Student: A glutamate on a helix of the target, a PPC domain-containing protein from the Terrabacteria group, draws in side chains from both the loops and the framework of this nanobody.

The target sequence is: MRVSTTSAGKVVLVRFDPDEDLLVGLRGAVEAAGLRQAAIVSGVGSLRRFRAHVVGKPELPTVDKFFQGEGPYDILAVTGLVIASRVHAHITVANTERTLGGHLEEGCRVLTFAVVTLLELPEAEIAGWDSVGPLR

The starting binder is: EVQLVESGGGLVQPGRSLTLSCAASGFTSDDYFMGWYRQAPGKQRELVAAIVGNIIIYADSVKGRFTISRDNAKNSIYLQMNSLRPEDTALYYCARGEFEEFGALKKVWGQGTQVTVSS

Co-folded model of the target and the binder:
Amino acid sequence: MRVSTTSAGKVVLVRFDPDEDLLVGLRGAVEAAGLRQAAIVSGVGSLRRFRAHVVGKPELPTVDKFFQGEGPYDILAVTGLVIASRVHAHITVANTERTLGGHLEEGCRVLTFAVVTLLELPEAEIAGWDSVGPLR
Amino acid sequence: EVQLVESGGGLVQPGRSLTLSCAASGFTSDDYFMGWYRQAPGKQRELVAAIVGNIIIYADSVKGRFTISRDNAKNSIYLQMNSLRPEDTALYYCARGEFEEFGALKKVWGQGTQVTVSS
Repeated sequence: MRVSTTSAGKVVLVRFDPDEDLLVGLRGAVEAAGLRQAAIVSGVGSLRRFRAHVVGKPELPTVDKFFQGEGPYDILAVTGLVIASRVHAHITVANTERTLGGHLEEGCRVLTFAVVTLLELPEAEIAGWDSVGPLR
Repeated sequence: EVQLVESGGGLVQPGRSLTLSCAASGFTSDDYFMGWYRQAPGKQRELVAAIVGNIIIYADSVKGRFTISRDNAKNSIYLQMNSLRPEDTALYYCARGEFEEFGALKKVWGQGTQVTVSS
């Protein structure tokens, strides 16, 4: 196990308009705000379409299983990391029939609005922390 | 090999307009990211405007005054700059690229075109 301690930097709020893609927009926002390391700490809003992946088996190497849904969803959470300016996010959504979640993919289209909050971690030593297997 | 050439810079008075152009050679219709950056003397290069997939992003300092656009037939992007201010003085660069499989943005840069806003 490894521990990294840092102070927080700026807070970045990203507001999405209807029909914008969450992952596309987050990648653009990271570039526009010049973020290198950050925590993705919340997201609220709604989607007309959802797409994600999850791990498909309980051993290494694992596989990605992609899935999607049509229809309205409320966004319950967007959480994750920005490492080396790369977005690694998970999303949880729900409607009257189901709750779904997974690794955020392109294809999550905003219905009404979305707001995602990021917290910069300017001095965090977390390079490679989202890589598979033991840290070197 | 993609090469980018900016044009349209110059000296203008405050309140005037300019249009910058960026033409690409070595064709790529698959660019996911197309943007304009600027660098004033002694400052870091900053994003001014970008097209990221179907999303347009502006820096707060230029929102409502600048407009980014593209013409895929001409393999070009444009920056319409209205109501120019002295603080818009900078070397303006275009960049094009795409996000790699792991989400890192790889960019190709032009050499820049100077914009000077002065009385």

How do the two meet?

Tutor: That residue is target Glu31, numbering sequentially along each chain rather than by an antibody scheme. Binder Tyr37 hydrogen-bonds to it, Lys107 forms a salt bridge with it, and Phe33 and Leu105 rest against it. The binder's CDR2 loop covers target Val24 and Gly28, while CDR3 reaches target Arg27 and Arg86. All structures and outcomes here are computed, not measured.

Student: Call the best design so far the template. How does F99W+F102D rate against the starting binder?

Tutor: Beneficial, the predictions say, so it becomes the template. In CDR3, Trp99 lies against target Arg27 as phenylalanine does. Binder Phe102 only grazes target Arg86, whereas Asp102 makes a backbone hydrogen bond with it. Binder Tyr32 loses its contacts with target Val24 and Glu106. A broader ring and a negative charge could each suit an arginine, but this trial cannot divide the credit.

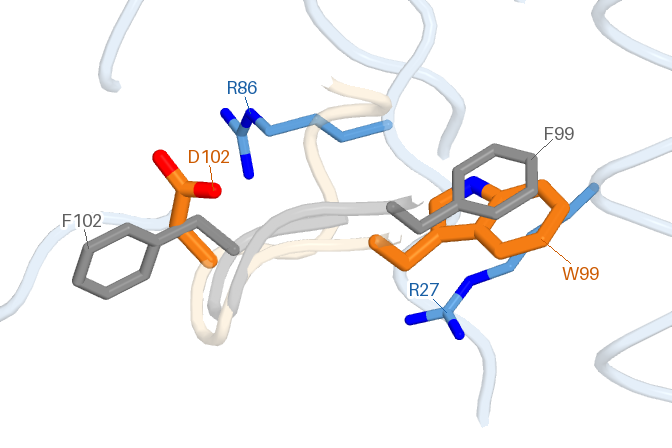
F99W+F102D beside target Arg27 and Arg86, with old side chains gray, new ones orange and target residues blue. Only one of the repeated predictions is pictured each time, with dashes for its possible hydrogen bonds; the text follows the consensus of the predictions, so the two can differ.

Student: Does I55D give better affinity than the template has?

Tutor: No, far poorer predicted affinity. Ile55 in CDR2 sits against target Glu20 and Val24, and with aspartate the binder cannot be placed reliably. The substitution probably both strips away nonpolar contact and brings like charges together.

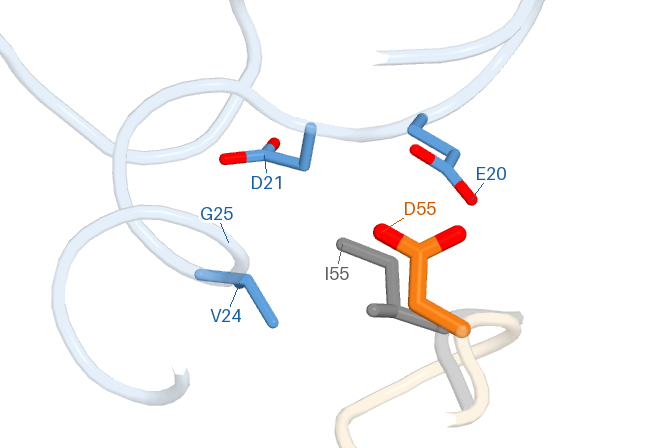
I55D laid onto the template's pose, near target Glu20, Asp21, Val24 and Gly25.

Student: Does W99Y+D102F lose or gain affinity?

Tutor: It is predicted to lose affinity. Binder Tyr99 still meets target Arg27, but Phe102 trades the backbone hydrogen bond to target Arg86 for a glancing contact. The smaller ring, the missing aspartate or both could be responsible.

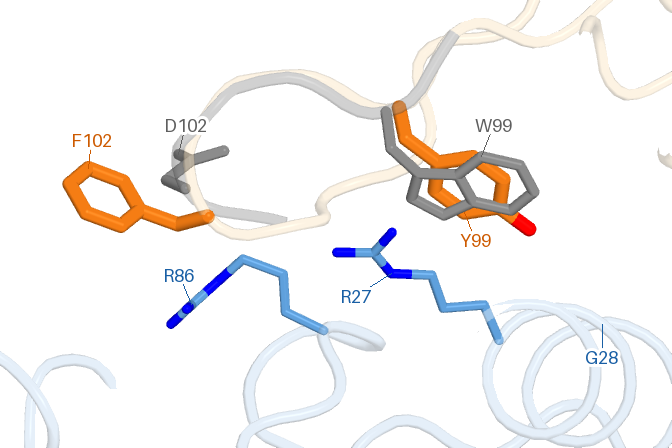
W99Y+D102F with target Arg27, Gly28 and Arg86.

Student: What is the expected outcome of L105A?

Tutor: Probably much diminished binding. Leu105 in CDR3 presses against target Glu31, which alanine hardly reaches. Glutamate has a nonpolar stretch below its charged tip, and covering it may be what makes the longer side chain valuable.

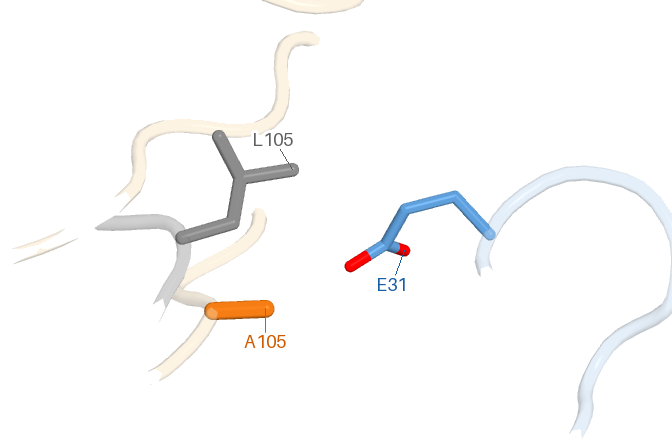
L105A beside target Glu31.

Student: Is D102Y going to bind worse, or better?

Tutor: Worse, by prediction. Binder Tyr102 keeps the backbone hydrogen bond to target Arg86, but binder Ala104 loses its contact with that arginine. Binder Tyr32 regains target Val24 and Glu106, without making up the difference. Since the backbone bond survives, aspartate's advantage may lie in its charge or its small size.

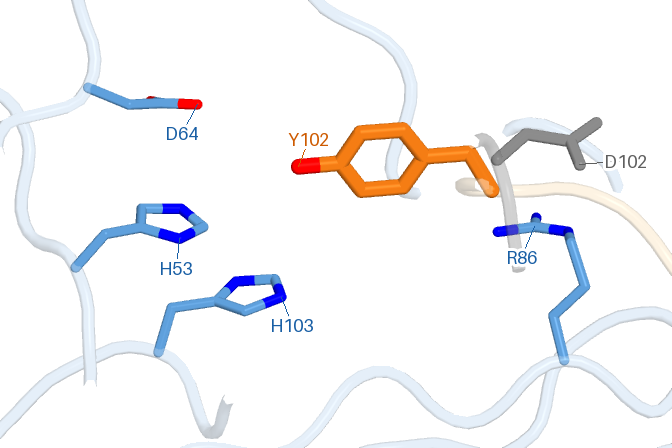
D102Y among target His53, Asp64, Arg86 and His103.

Student: Does I57L+W99Q do anything to binding?

Tutor: Yes, it greatly weakens modelled binding. Binder Leu57 lies on target Gly28 as isoleucine does, and binder Gln99 stays against target Arg27, even adding a hydrogen bond. Those contacts don't explain the drop. Losing the aromatic face or moving the side-chain branch might, but the two are not separated here.

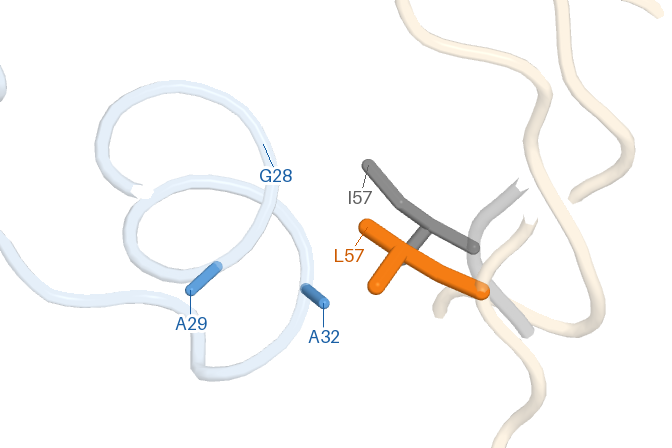
I57L with target Gly28, Ala29 and Ala32.

Student: How does G103H+A104E rate?

Tutor: Most likely harmful, going by the prediction. In CDR3, Gly103 brushes target Arg27 and Arg86, while His103 brushes only Arg86. Binder Ala104 fits against that arginine, but Glu104 scarcely meets it despite the opposite charge. This part of the loop may have little room for larger residues, though either substitution could be the cause.

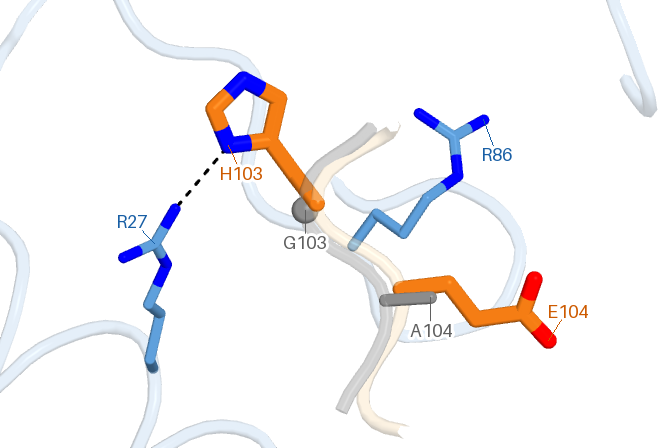
G103H+A104E near target Arg27 and Arg86.

Student: Does G53D give better affinity than the template?

Tutor: Yes, better predicted affinity, and it is carried forward. Gly53 in CDR2 has no consistent contact with the target, while Asp53 forms a salt bridge with target Arg109. As the only substitution, it earns the credit, and the new charge pair is the likely reason.

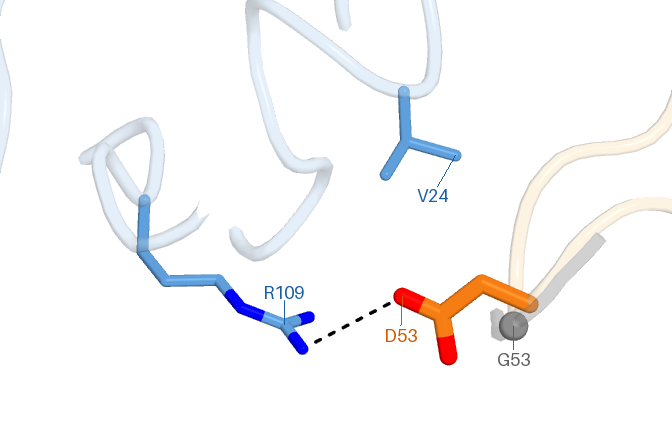
G53D with target Val24 and Arg109.

Student: Does I57W lose or gain affinity relative to this new template?

Tutor: It loses a great deal of predicted affinity. Binder Ile57 rests on target Gly28, whereas Trp57 meets target Ala32, a turn further along the helix. Having no side chain, glycine leaves a shallow hollow that isoleucine plausibly fills and a bulky indole cannot.

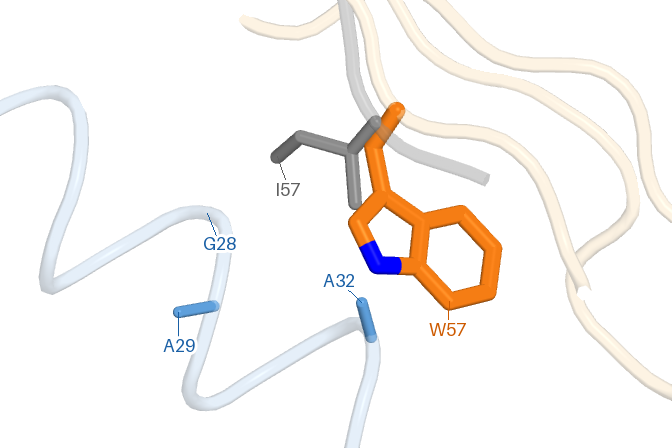
I57W beside target Gly28, Ala29 and Ala32.

Student: What outcome is expected for I55W+I57L?

Tutor: Probably sharply diminished binding. The template's isoleucines cover target Glu20, Val24 and Gly28, but this variant has no dependable arrangement on the target, so its contacts are unknown. Tryptophan may crowd the site, although I57L also appears in an earlier large loss and cannot be cleared.

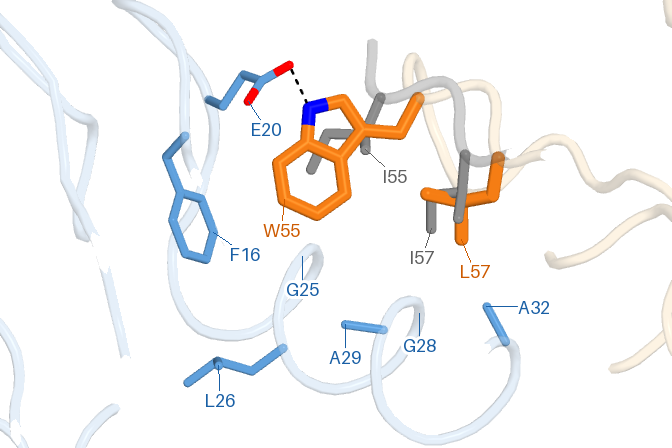
I55W+I57L with target residues including Phe16, Glu20, Gly25, Gly28 and Ala32.

Student: Will D53L+I56L bind worse, or better?

Tutor: It is expected to bind worse. Binder Leu53 exchanges the salt bridge to target Arg109 for contact with target Val24, and binder Asn54 loses a hydrogen bond to target Asp19. Binder position 56 has no lasting contact in either form. The lost polar links are the likelier cause, though I56L could affect the loop indirectly.

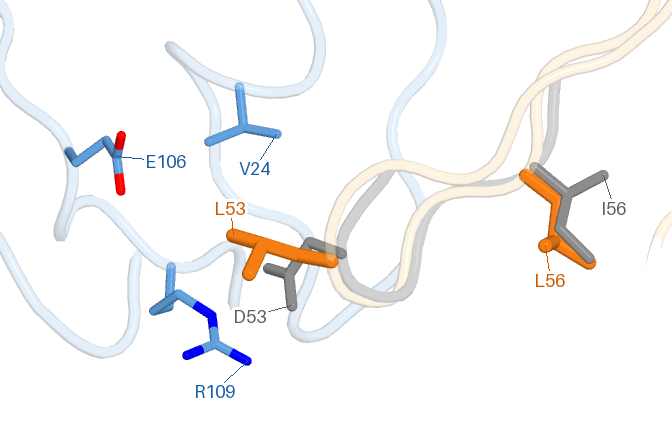
D53L+I56L near target Val24, Glu106 and Arg109.

Student: Does D30E+E100D do anything to binding?

Tutor: Yes, it strengthens predicted binding, and both substitutions join the template. Neither position 30 in CDR1 nor position 100 in CDR3 steadily engages the target, before or after, and both stay acidic. Elsewhere, binder Leu47 gains contact with target Glu31 as binder Phe33 loses it, and binder Asp102 stops leaning on target Arg86. These shifts offer no clear explanation for the gain.

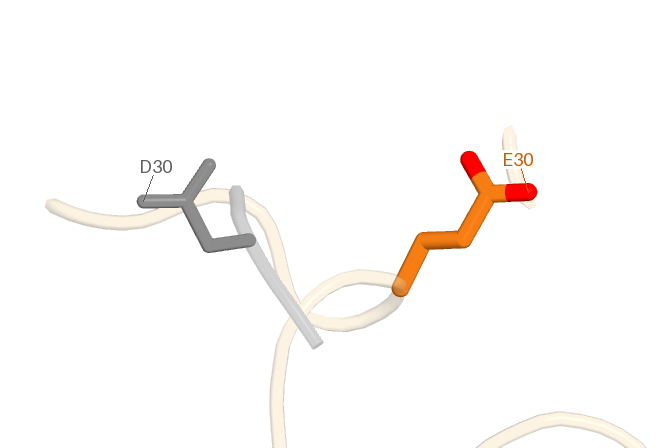
D30E, with the previous binder laid onto the new pose and no target residue close enough to draw.

Student: How would you rate I55M+W99Y?

Tutor: Very harmful, in the predictions. Binder Met55 keeps target Glu20 and Val24 and adds Phe16 and Gly25. Binder Tyr99 stays on target Arg27, and binder Asp102 gains a backbone hydrogen bond to target Arg86. However, the binder loses Asp53's salt bridge to target Arg109, Asn54's bond to the backbone of target Asp19, and Tyr37's packing against target Glu31. The longer methionine may displace CDR2, but the smaller ring could contribute too.

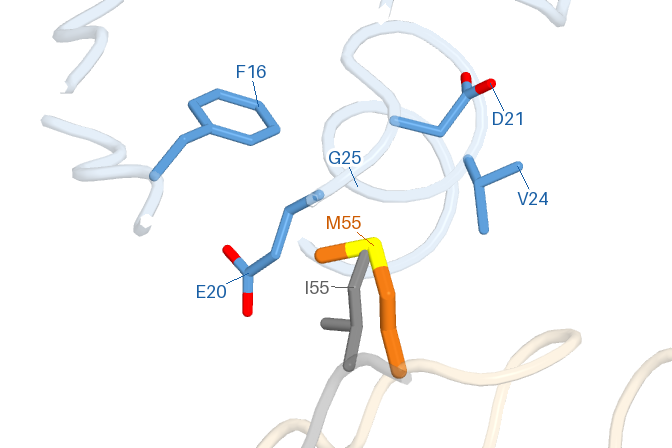
I55M among target Phe16, Glu20, Asp21, Val24 and Gly25.

Student: Does K107N improve on the template's affinity?

Tutor: No, predicted affinity is about equal, so the template keeps lysine. Lys107 in CDR3 forms a salt bridge with target Glu31, while Asn107 makes no stable contact. The bridge seems to add little, perhaps because water competes for both charges.

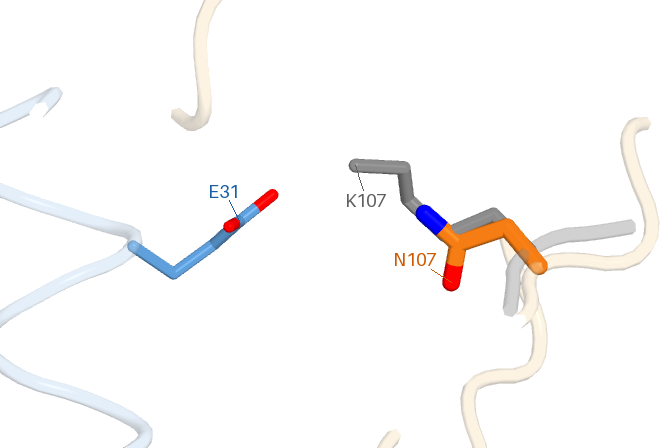
K107N beside target Glu31.

Student: Does D53S+W99P gain or lose affinity?

Tutor: It is predicted to lose heavily. Binder Ser53 no longer holds target Arg109, and Pro99 no longer covers target Arg27. A backbone hydrogen bond gained between binder Asp102 and target Arg86 does not compensate. Both lost contacts may matter, and proline could also reshape CDR3.

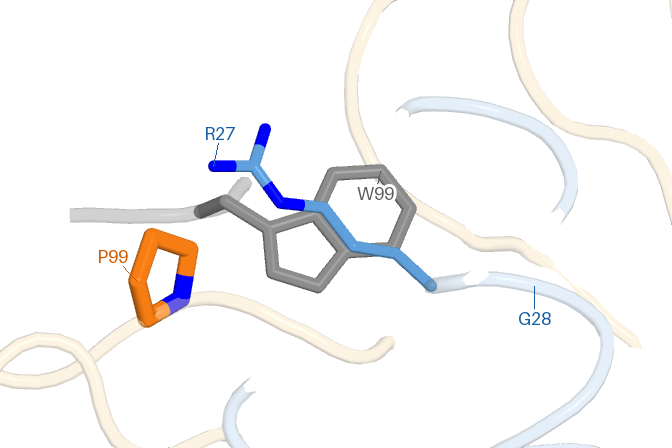
W99P with target Arg27 and Gly28.

Student: What is the expected outcome of E98R?

Tutor: Probably diminished binding. Neither residue at this CDR3 position holds on to the target. Yet binder Asp53 loses its salt bridge to target Arg109 and binder Asn54 its hydrogen bonds to target Asp19, while binder Phe33 regains target Glu31. Reversing the charge may shift how the nanobody sits, with effects reaching CDR2.

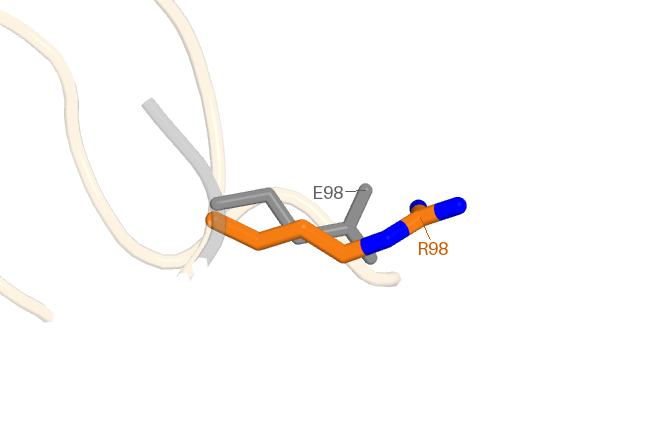
E98R, with no target residue close enough to draw.

Student: Which design ranks best overall?

Tutor: The one carrying D30E+G53D+F99W+E100D+F102D. It is predicted to bind far better than the starting binder, and its interface is modelled with confidence.

Its sequence is: EVQLVESGGGLVQPGRSLTLSCAASGFTSEDYFMGWYRQAPGKQRELVAAIVDNIIIYADSVKGRFTISRDNAKNSIYLQMNSLRPEDTALYYCARGEWDEDGALKKVWGQGTQVTVSS

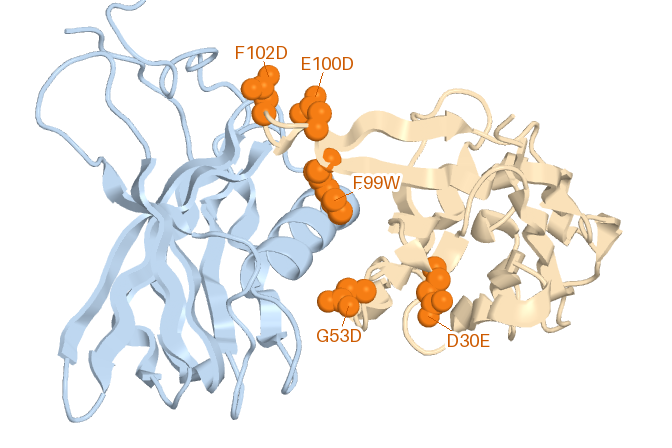
The whole final complex, with the target pale blue, the binder pale orange and side chains that differ from the start as orange spheres.

Student: So what does this target want from a binder?

Tutor: The predictions favor closely fitted nonpolar side chains along the helix: binder Ile55 on target Glu20 and Val24, Ile57 over target Gly28, and Leu105 against target Glu31. Framework Tyr37 and Leu47 also meet that glutamate, though no trial varies them, while binder Lys107's salt bridge looks dispensable.

Around this core, they favor partners for the target's arginines. The clearest case is an acid at binder position 53 facing target Arg109, with neighboring binder Asn54 bonded to target Asp19. The binder also appears to do best with a broad aromatic at 99 against target Arg27, and with Asp102, Gly103 and Ala104 near target Arg86, though that evidence comes mostly from paired substitutions.

They disfavor an acid at binder position 55, a bulky ring at 57 or 102, a short side chain at 105 and a positive charge at 98. Extra contacts alone do not promise better predicted binding, especially when CDR2 gives up its polar links along the way.